# Interface substitutions in a minibinder against RelE

The target was the RelE protein of Bartonella schoenbuchensis.

Target sequence: MQTVIETMAYLTSAKEEGISSDELSDIISFIAANPSAGDLMQGTGGARKVRFPTKQKGKSGGYRIITFFSGQNTPVFLLDIYSKSSQGNLTKTERNELKKILTALLNEYRREI

Starting binder sequence: SRRELLEAFLSLLRSGDPDKRFPAFRLRRPEGEEPTIEEYVEDLRRVPIFASFSEEDLEKLVRFAISMQ

Backbone model:
Amino acid sequence: MQTVIETMAYLTSAKEEGISSDELSDIISFIAANPSAGDLMQGTGGARKVRFPTKQKGKSGGYRIITFFSGQNTPVFLLDIYSKSSQGNLTKTERNELKKILTALLNEYRREI
Amino acid sequence: SRRELLEAFLSLLRSGDPDKRFPAFRLRRPEGEEPTIEEYVEDLRRVPIFASFSEEDLEKLVRFAISMQ
């Protein structure tokens, strides 16, 4: 079971979407057990999009969770969450920007070592 | 948004804002697992952006990151 890191961006998006505390706990349990879940988002350098059902009345389509998992024995990052009804797929430009962000982060790590 | 994703990742590099004394992230495990602070430190140390942090700094990060529960 992997440790899950909830980023501030993820927590902010979750609050904006009105995600319940029970749903947040369910997401943690699923991602910790399934760190490679979801589809790789091509052009992002390793981010994944995970579909997750909603338990809330009046919402349809569930959630999409953007995750990053760099390998076994490492934590899984939750980068963003949004409802299916409020957002479509990331644009090509958005995917390229995400790839630049993740690549820059990894390169800064190498320089610090 | 895309910019917010970048800011979230950069915040992880800074180990939180010392003036605010809150972490830029929250550490979670499934309900029923109760890792020790040392176990969380070992998990963070395996993440490349935290590998150069001292044990003392990692412990501070962990204590702040779990207290957001």

All structures and binding changes were computed rather than measured, the changes reflecting how a structure prediction model judged each variant's interface.

## The binder loop at the target's N-terminus

The starting design served as the baseline for P30A/D43E/V47I/I49L. Binder loop residues Pro30 and Val47 lay against target Met1, Ser29 and Ala32 and against target Pro75, respectively. Asp43, in the binder's second helix, hydrogen-bonded to target Thr3, while loop residue Ile49 grazed target Leu105 and Tyr109. Predicted affinity was lower. The variant could not be placed reliably on the target, and no single substitution could be blamed.

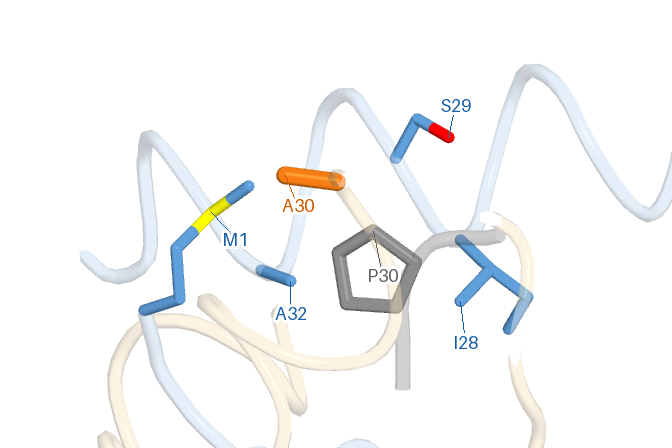
P30A, overlaid on the baseline pose near target Met1, Ser29 and Ala32, with the old side chain gray, the new one orange and target residues blue. Throughout, dashed lines are the polar contacts of just the one model drawn; the text counts only contacts that most of the models share.

R29S shortened a binder loop residue that had rested against target Thr3 and hydrogen-bonded to it. The substitution was computed to be unfavorable and left the binding mode uncertain. Serine can also form hydrogen bonds, but probably lacked the reach and contact surface of arginine.

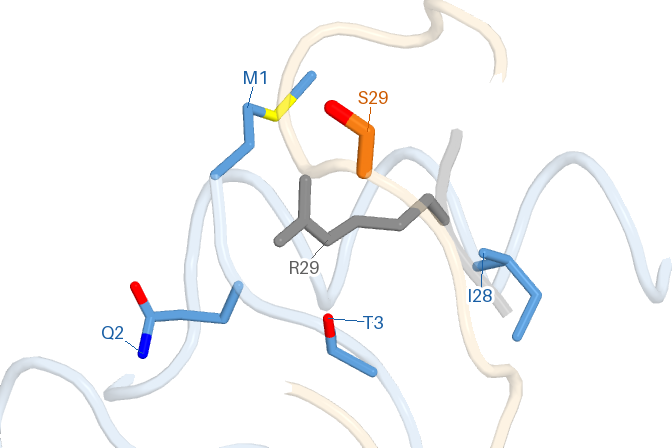
R29S, overlaid on the baseline pose beside target Met1, Gln2 and Thr3.

P30T replaced the binder proline nestled among target Met1, Ser29 and Ala32. This lowered predicted affinity, and no dependable complex emerged. Proline restricts the backbone and offers a compact nonpolar ring, so threonine may have loosened the loop or fitted the site less well.

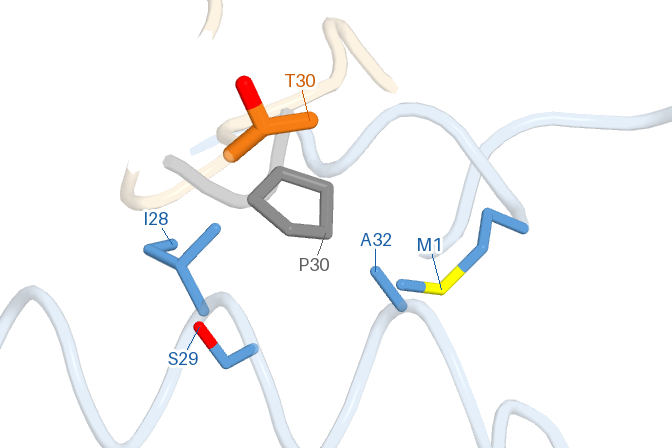
P30T, overlaid on the baseline pose among target Met1, Ser29 and Ala32.

In R2Y/R26S/R29H/P48M, only Arg2, in the binder's first helix, had lacked a steady partner. Binder strand residue Arg26 had touched target Leu11 and held target Glu6 through both backbone hydrogen bonding and a salt bridge. Binder Arg29 had engaged target Thr3, and loop residue Pro48 had met target Tyr109. The combination was computed to be unfavorable, with an unresolved placement. Serine could not preserve the salt bridge, although that was only one possible cause.

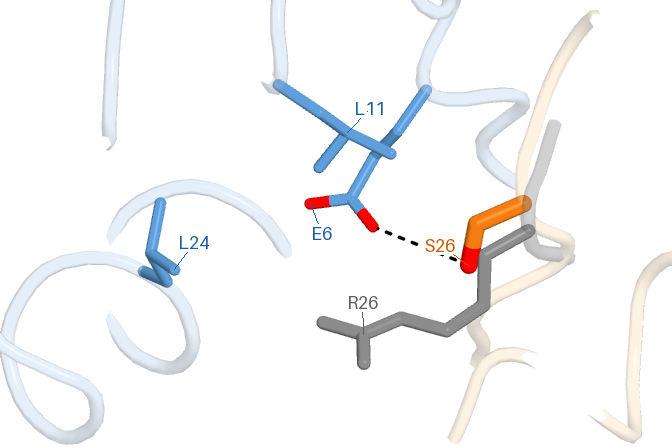
R26S beside target Glu6, Leu11 and Leu24.

## The first helix and the binder's loops

R3L/I49V/S52R/F53W altered Arg3 in the binder's first helix and a stretch of the loop after its second. Arg3 and Phe53 had no steady target contacts, Ile49 brushed target Leu105 and Tyr109, and Ser52 brushed target Glu112. Predicted affinity was much higher, and this variant became the baseline.

The binder shifted on the target. Its Leu3 lay against target Glu94 and Glu97, Val49 met target Leu105 with a backbone hydrogen bond, Arg52 reached target Glu108, and Trp53 skimmed target Tyr109. Binder Arg2 gained a salt bridge to target Asp80, and Leu5 met target Ala9, while Phe9 left target Leu105 and Pro48 left target Tyr109. Closer engagement of the target's C-terminal region plausibly helped, but no substitution was isolated.

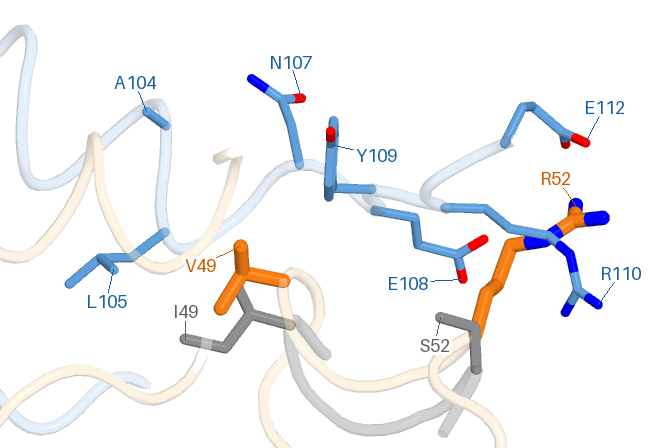
I49V and S52R near target Leu105, Glu108, Tyr109 and Arg110.

R2E/L5A/A24F/D43A reversed the charge of binder Arg2, which had paired with target Asp80 and hydrogen-bonded to target Gln87. It also trimmed Leu5, against target Ala9 and Thr12, enlarged loop residue Ala24, against target Met8, and removed the Asp43 side chain that engaged target Thr3. Predicted affinity fell sharply, and the binder had no well-defined position. Repulsion from target Asp80 and the loss of the Thr3 hydrogen bond were both possible contributors.

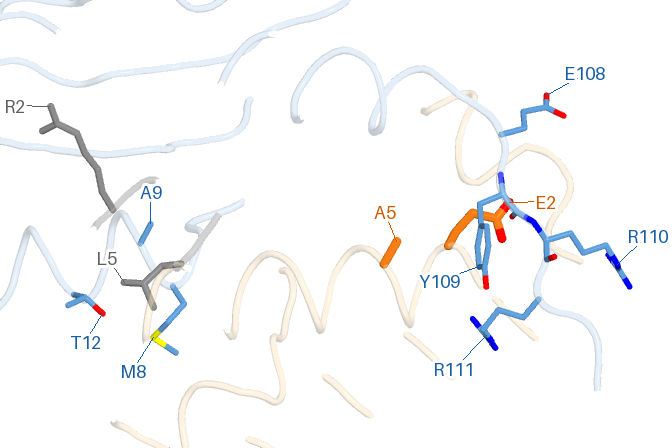
R2E and L5A, overlaid on the baseline pose, with target residues including Met8, Ala9, Thr12 and Arg110.

L12Q introduced a polar side chain into the binder's first helix, where leucine had made no consistent target contact. It was computed to be favorable and was carried forward. Gln12 likewise stayed clear of the target, so the contacts did not explain the gain.

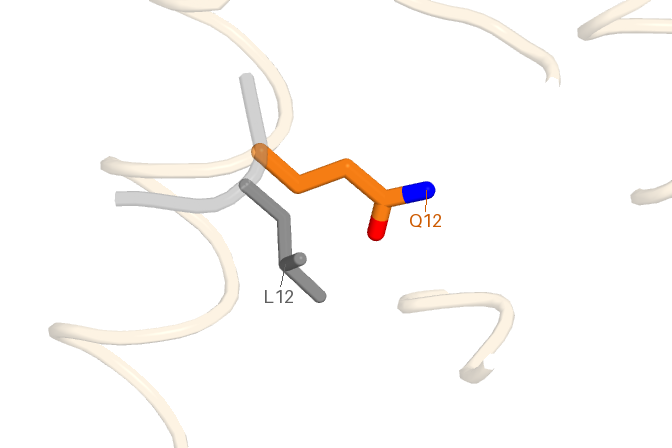
L12Q, with no target residue close enough to be drawn.

The variant L6Y/R29N/E33M/V49E changed binder Leu6, whose helical position faced target Thr7, Ala9 and Leu79, along with loop residues Arg29 (against target Gln2 and Thr3), Glu33 (against target Met1) and Val49 (against target Leu105). It was computed to be strongly unfavorable, and its docking was uncertain. Tyrosine may have crowded its site and glutamate may have suited a leucine neighbor poorly, but the variant also lacked Arg29, whose replacement alone had lowered predicted affinity.

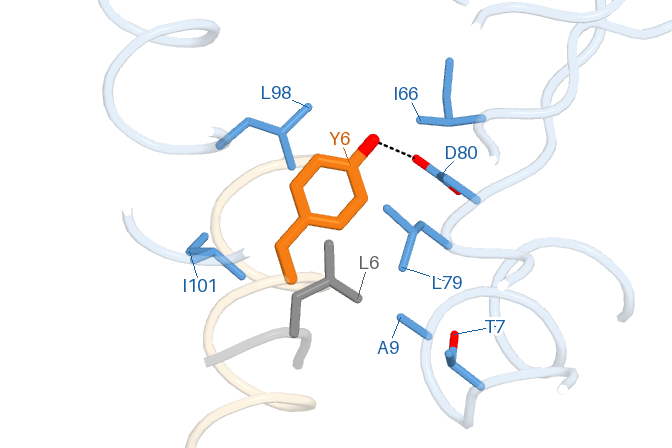
L6Y among target Thr7, Ala9, Leu79, Leu98 and Ile101.

D17K reversed a charge in a binder loop that had no stable contact with the target at this position. Predicted affinity was higher, and the substitution joined the baseline. Lys17 found no partner either, but binder Phe9 gained contact with target Ile5, while binder Arg28 lost its packing and salt bridge with target Glu6. Any benefit was presumably indirect.

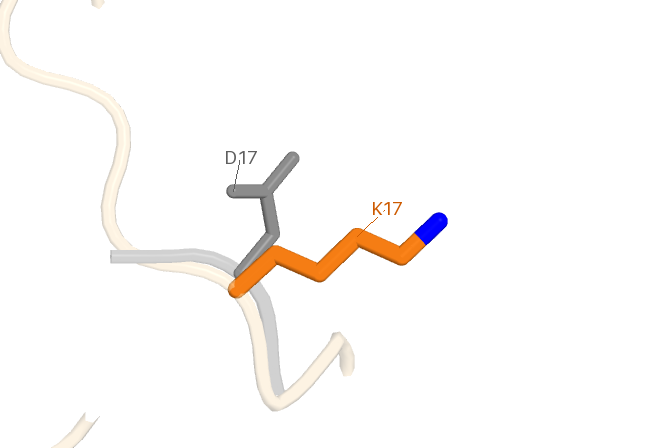
D17K, with no target residue near enough to appear.

## The helices and their neighboring segments

Y40F removed the hydroxyl from a tyrosine in the binder's second helix that leaned on target Thr3. Predicted affinity was essentially unchanged, and the baseline kept tyrosine. Phe40 preserved the contact, suggesting that the ring sufficed.

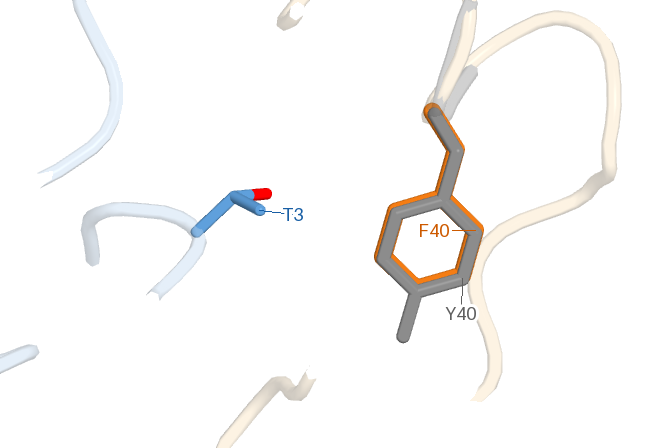
Y40F beside target Thr3.

L3M exchanged a binder leucine, by then lying against target Glu94 and Leu98, for a more flexible nonpolar residue. The substitution was computed to be about neutral and was not retained. Met3 touched target Glu94 and Glu97. Binder Arg2 gave up its packing against target Asp80, met Leu90 and hydrogen-bonded to the backbone of Gly88 and Asn89. This end of the helix appeared to tolerate either arrangement.

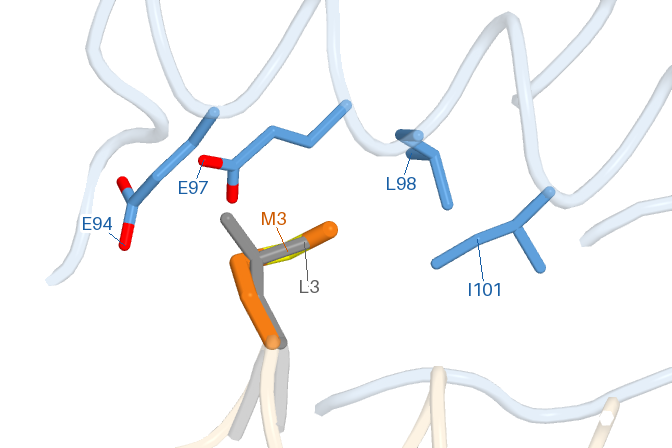
L3M near target Glu94, Glu97, Leu98 and Ile101.

R29H/L44F/P48F/R52K affected binder Arg29 at target Thr3, Leu44 of the second helix at target Ile5, and Pro48 at target Leu106 and Asn107. Binder Arg52 had lain against target Tyr109 and the like-charged Arg110. Predicted affinity was far lower, with no trustworthy model of the complex. The phenylalanines may have been too bulky, though the loss of Arg29 again confounded the result.

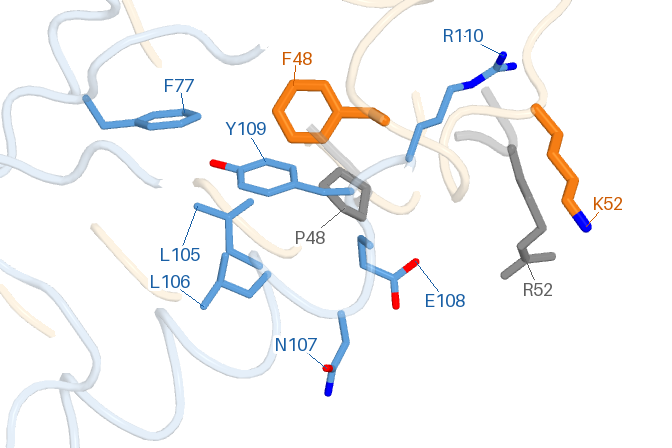
P48F and R52K near target Leu106, Asn107, Tyr109 and Arg110.

E7L/F9L/F25N/R52S replaced binder Glu7, which touched target Ile101 and sat near the like-charged Glu97, and Phe9, which spanned target Ile5, Thr7, Phe77 and Leu105. It also replaced strand residue Phe25, on target Ile5, and Arg52, beside target Tyr109 and Arg110. The set was computed to be highly unfavorable, and the binder's placement became doubtful. Removing aromatic cover from target Ile5 may have outweighed any relief of charge repulsion.

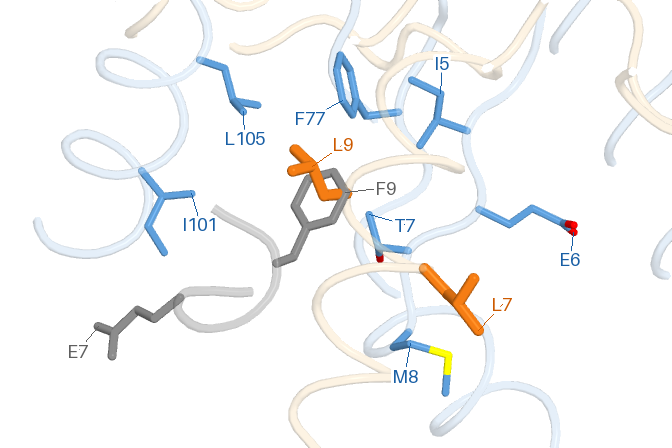
F9L and E7L, overlaid on the baseline pose near target Ile5, Thr7, Phe77, Ile101 and Leu105.

## The strand and its adjoining loop

R28I changed a binder strand residue whose backbone paired with target Val4 and which also touched target Ile28. Predicted affinity dropped steeply, and no reliable binding mode remained. Isoleucine generally suits strands and can make the same backbone bonds, which suggested that the arginine side chain itself mattered.

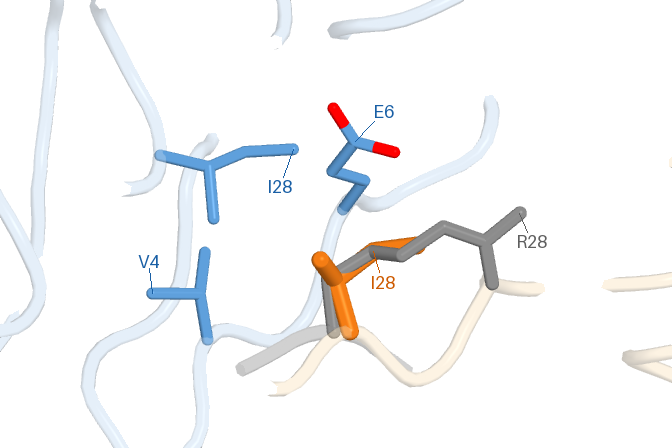
R28I beside target Val4, Glu6 and Ile28.

R28Y put an aromatic ring at the same binder position, next to target Val4 and Ile28. It was computed to be markedly unfavorable, again without a settled position. Both replacements removed a flexible, positive side chain near target Glu6. Because the baseline lacked that salt bridge, however, shape may have mattered as much as charge.

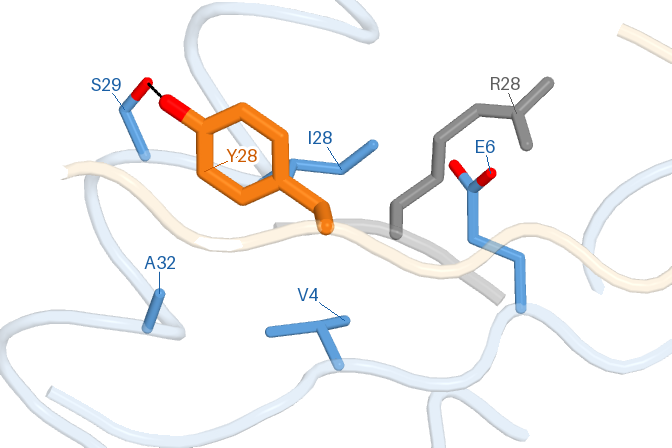
R28Y near target Val4, Glu6, Ile28, Ser29 and Ala32.

P30Y placed a large side chain where the binder's proline met target Met1, Ser29 and Ala32. The result was a much lower predicted affinity and an ill-defined complex. Together with P30T, this suggested a need for proline's compact shape or backbone constraint.

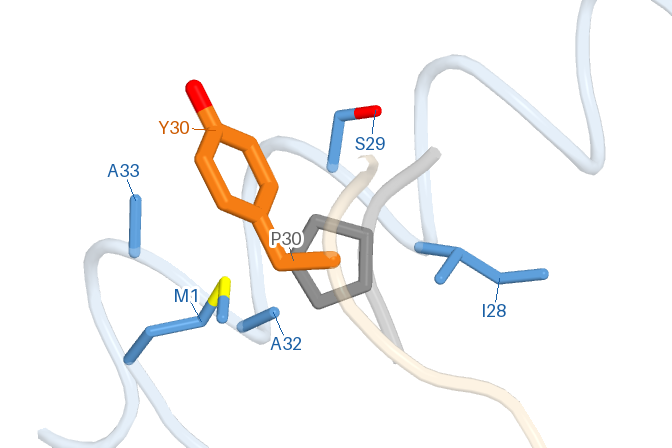
P30Y among target Met1, Ile28, Ser29, Ala32 and Ala33.

## The target-facing side of the first helix

L10K introduced a charge where binder Leu10 rested on target Ile101 and Ala104. The substitution was computed to be strongly unfavorable. Lys10 retained only Ala104, and contacts disappeared between binder Leu3 and target Leu98, binder Phe9 and target Ile5, and binder Pro48 and target Asn107. Binder Leu6 reached target Ile101 and binder Arg28 regained its salt bridge to target Glu6, evidently without compensating. A charged group probably suited this nonpolar patch poorly.

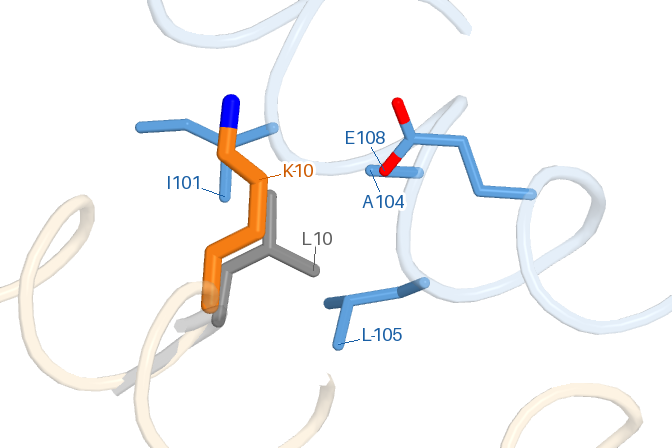
L10K near target Ile101, Ala104, Leu105 and Glu108.

L6I/R14K/E31K/R52E altered binder Leu6, against target Thr7, Ala9 and Leu79, and Arg14, against target Tyr109. In the binder's loops, Glu31 had grazed target Ser25 and Ser29, and Arg52 had met target Tyr109 and Arg110. Predicted affinity was far lower. Ile6 touched target Ala9 and Ile101, Lys14 only skimmed target Ala104, and Lys31 and Glu52 had no steady partners. As with L10K, binder Leu3, Phe9 and Pro48 lost contacts while Arg28 re-engaged target Glu6. Lost packing around target Leu79 and Tyr109 may have contributed, and the charge reversal produced no salt bridge to target Arg110.

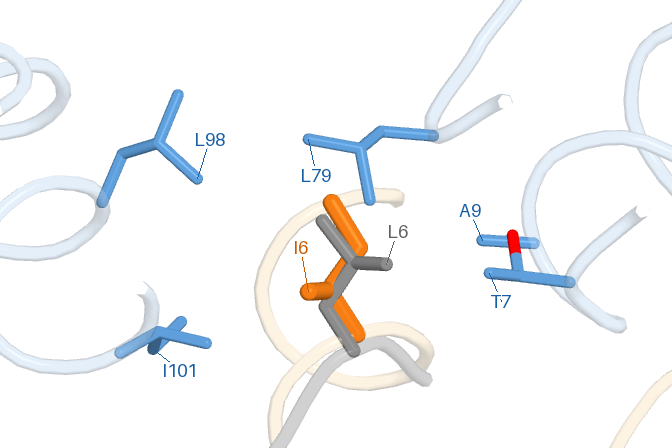
L6I among target Thr7, Ala9, Leu79, Leu98 and Ile101.

## What the target wants from a binder

The best design carried R3L/L12Q/D17K/I49V/S52R/F53W. Its predicted affinity was much higher than that of the starting design, and its interface was modelled with confidence.

Final binder sequence: SRLELLEAFLSQLRSGKPDKRFPAFRLRRPEGEEPTIEEYVEDLRRVPVFARWSEEDLEKLVRFAISMQ

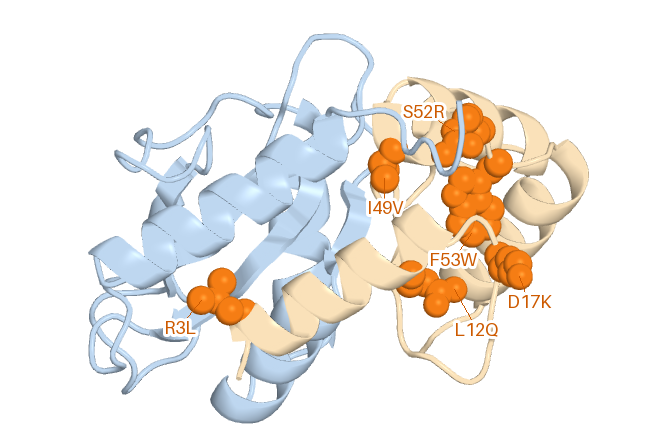
The final complex, with the target pale blue, the binder pale orange and side chains that differ from the start as orange spheres.

The predictions favored a binder whose backbone paired with target Val4, Glu6 and Met8, followed by a loop fitted against the target's N-terminus. Single substitutions supported arginine at binder positions 28 and 29 and proline at 30. Binder Arg26 at target Glu6, Phe25 at target Ile5 and Asp43 at target Thr3 completed this region, although none was tested alone. Either tyrosine or phenylalanine served at binder position 40.

The predictions also favored a largely nonpolar face on the first helix, with leucine at position 10 against target Ile101 and Ala104, and leucine or methionine at position 3. Evidence for binder Leu6, Phe9, the Arg2 salt bridge to target Asp80, and Val49 and Arg52 along target residues 105 to 110 came only from contacts and combined substitutions. Away from the interface, binder Gln12 and Lys17 were preferred for reasons that remained unclear. The changes the predictions most directly advised against were a lysine facing target Ile101 and replacements within the binder's Arg28, Arg29 and Pro30 segment.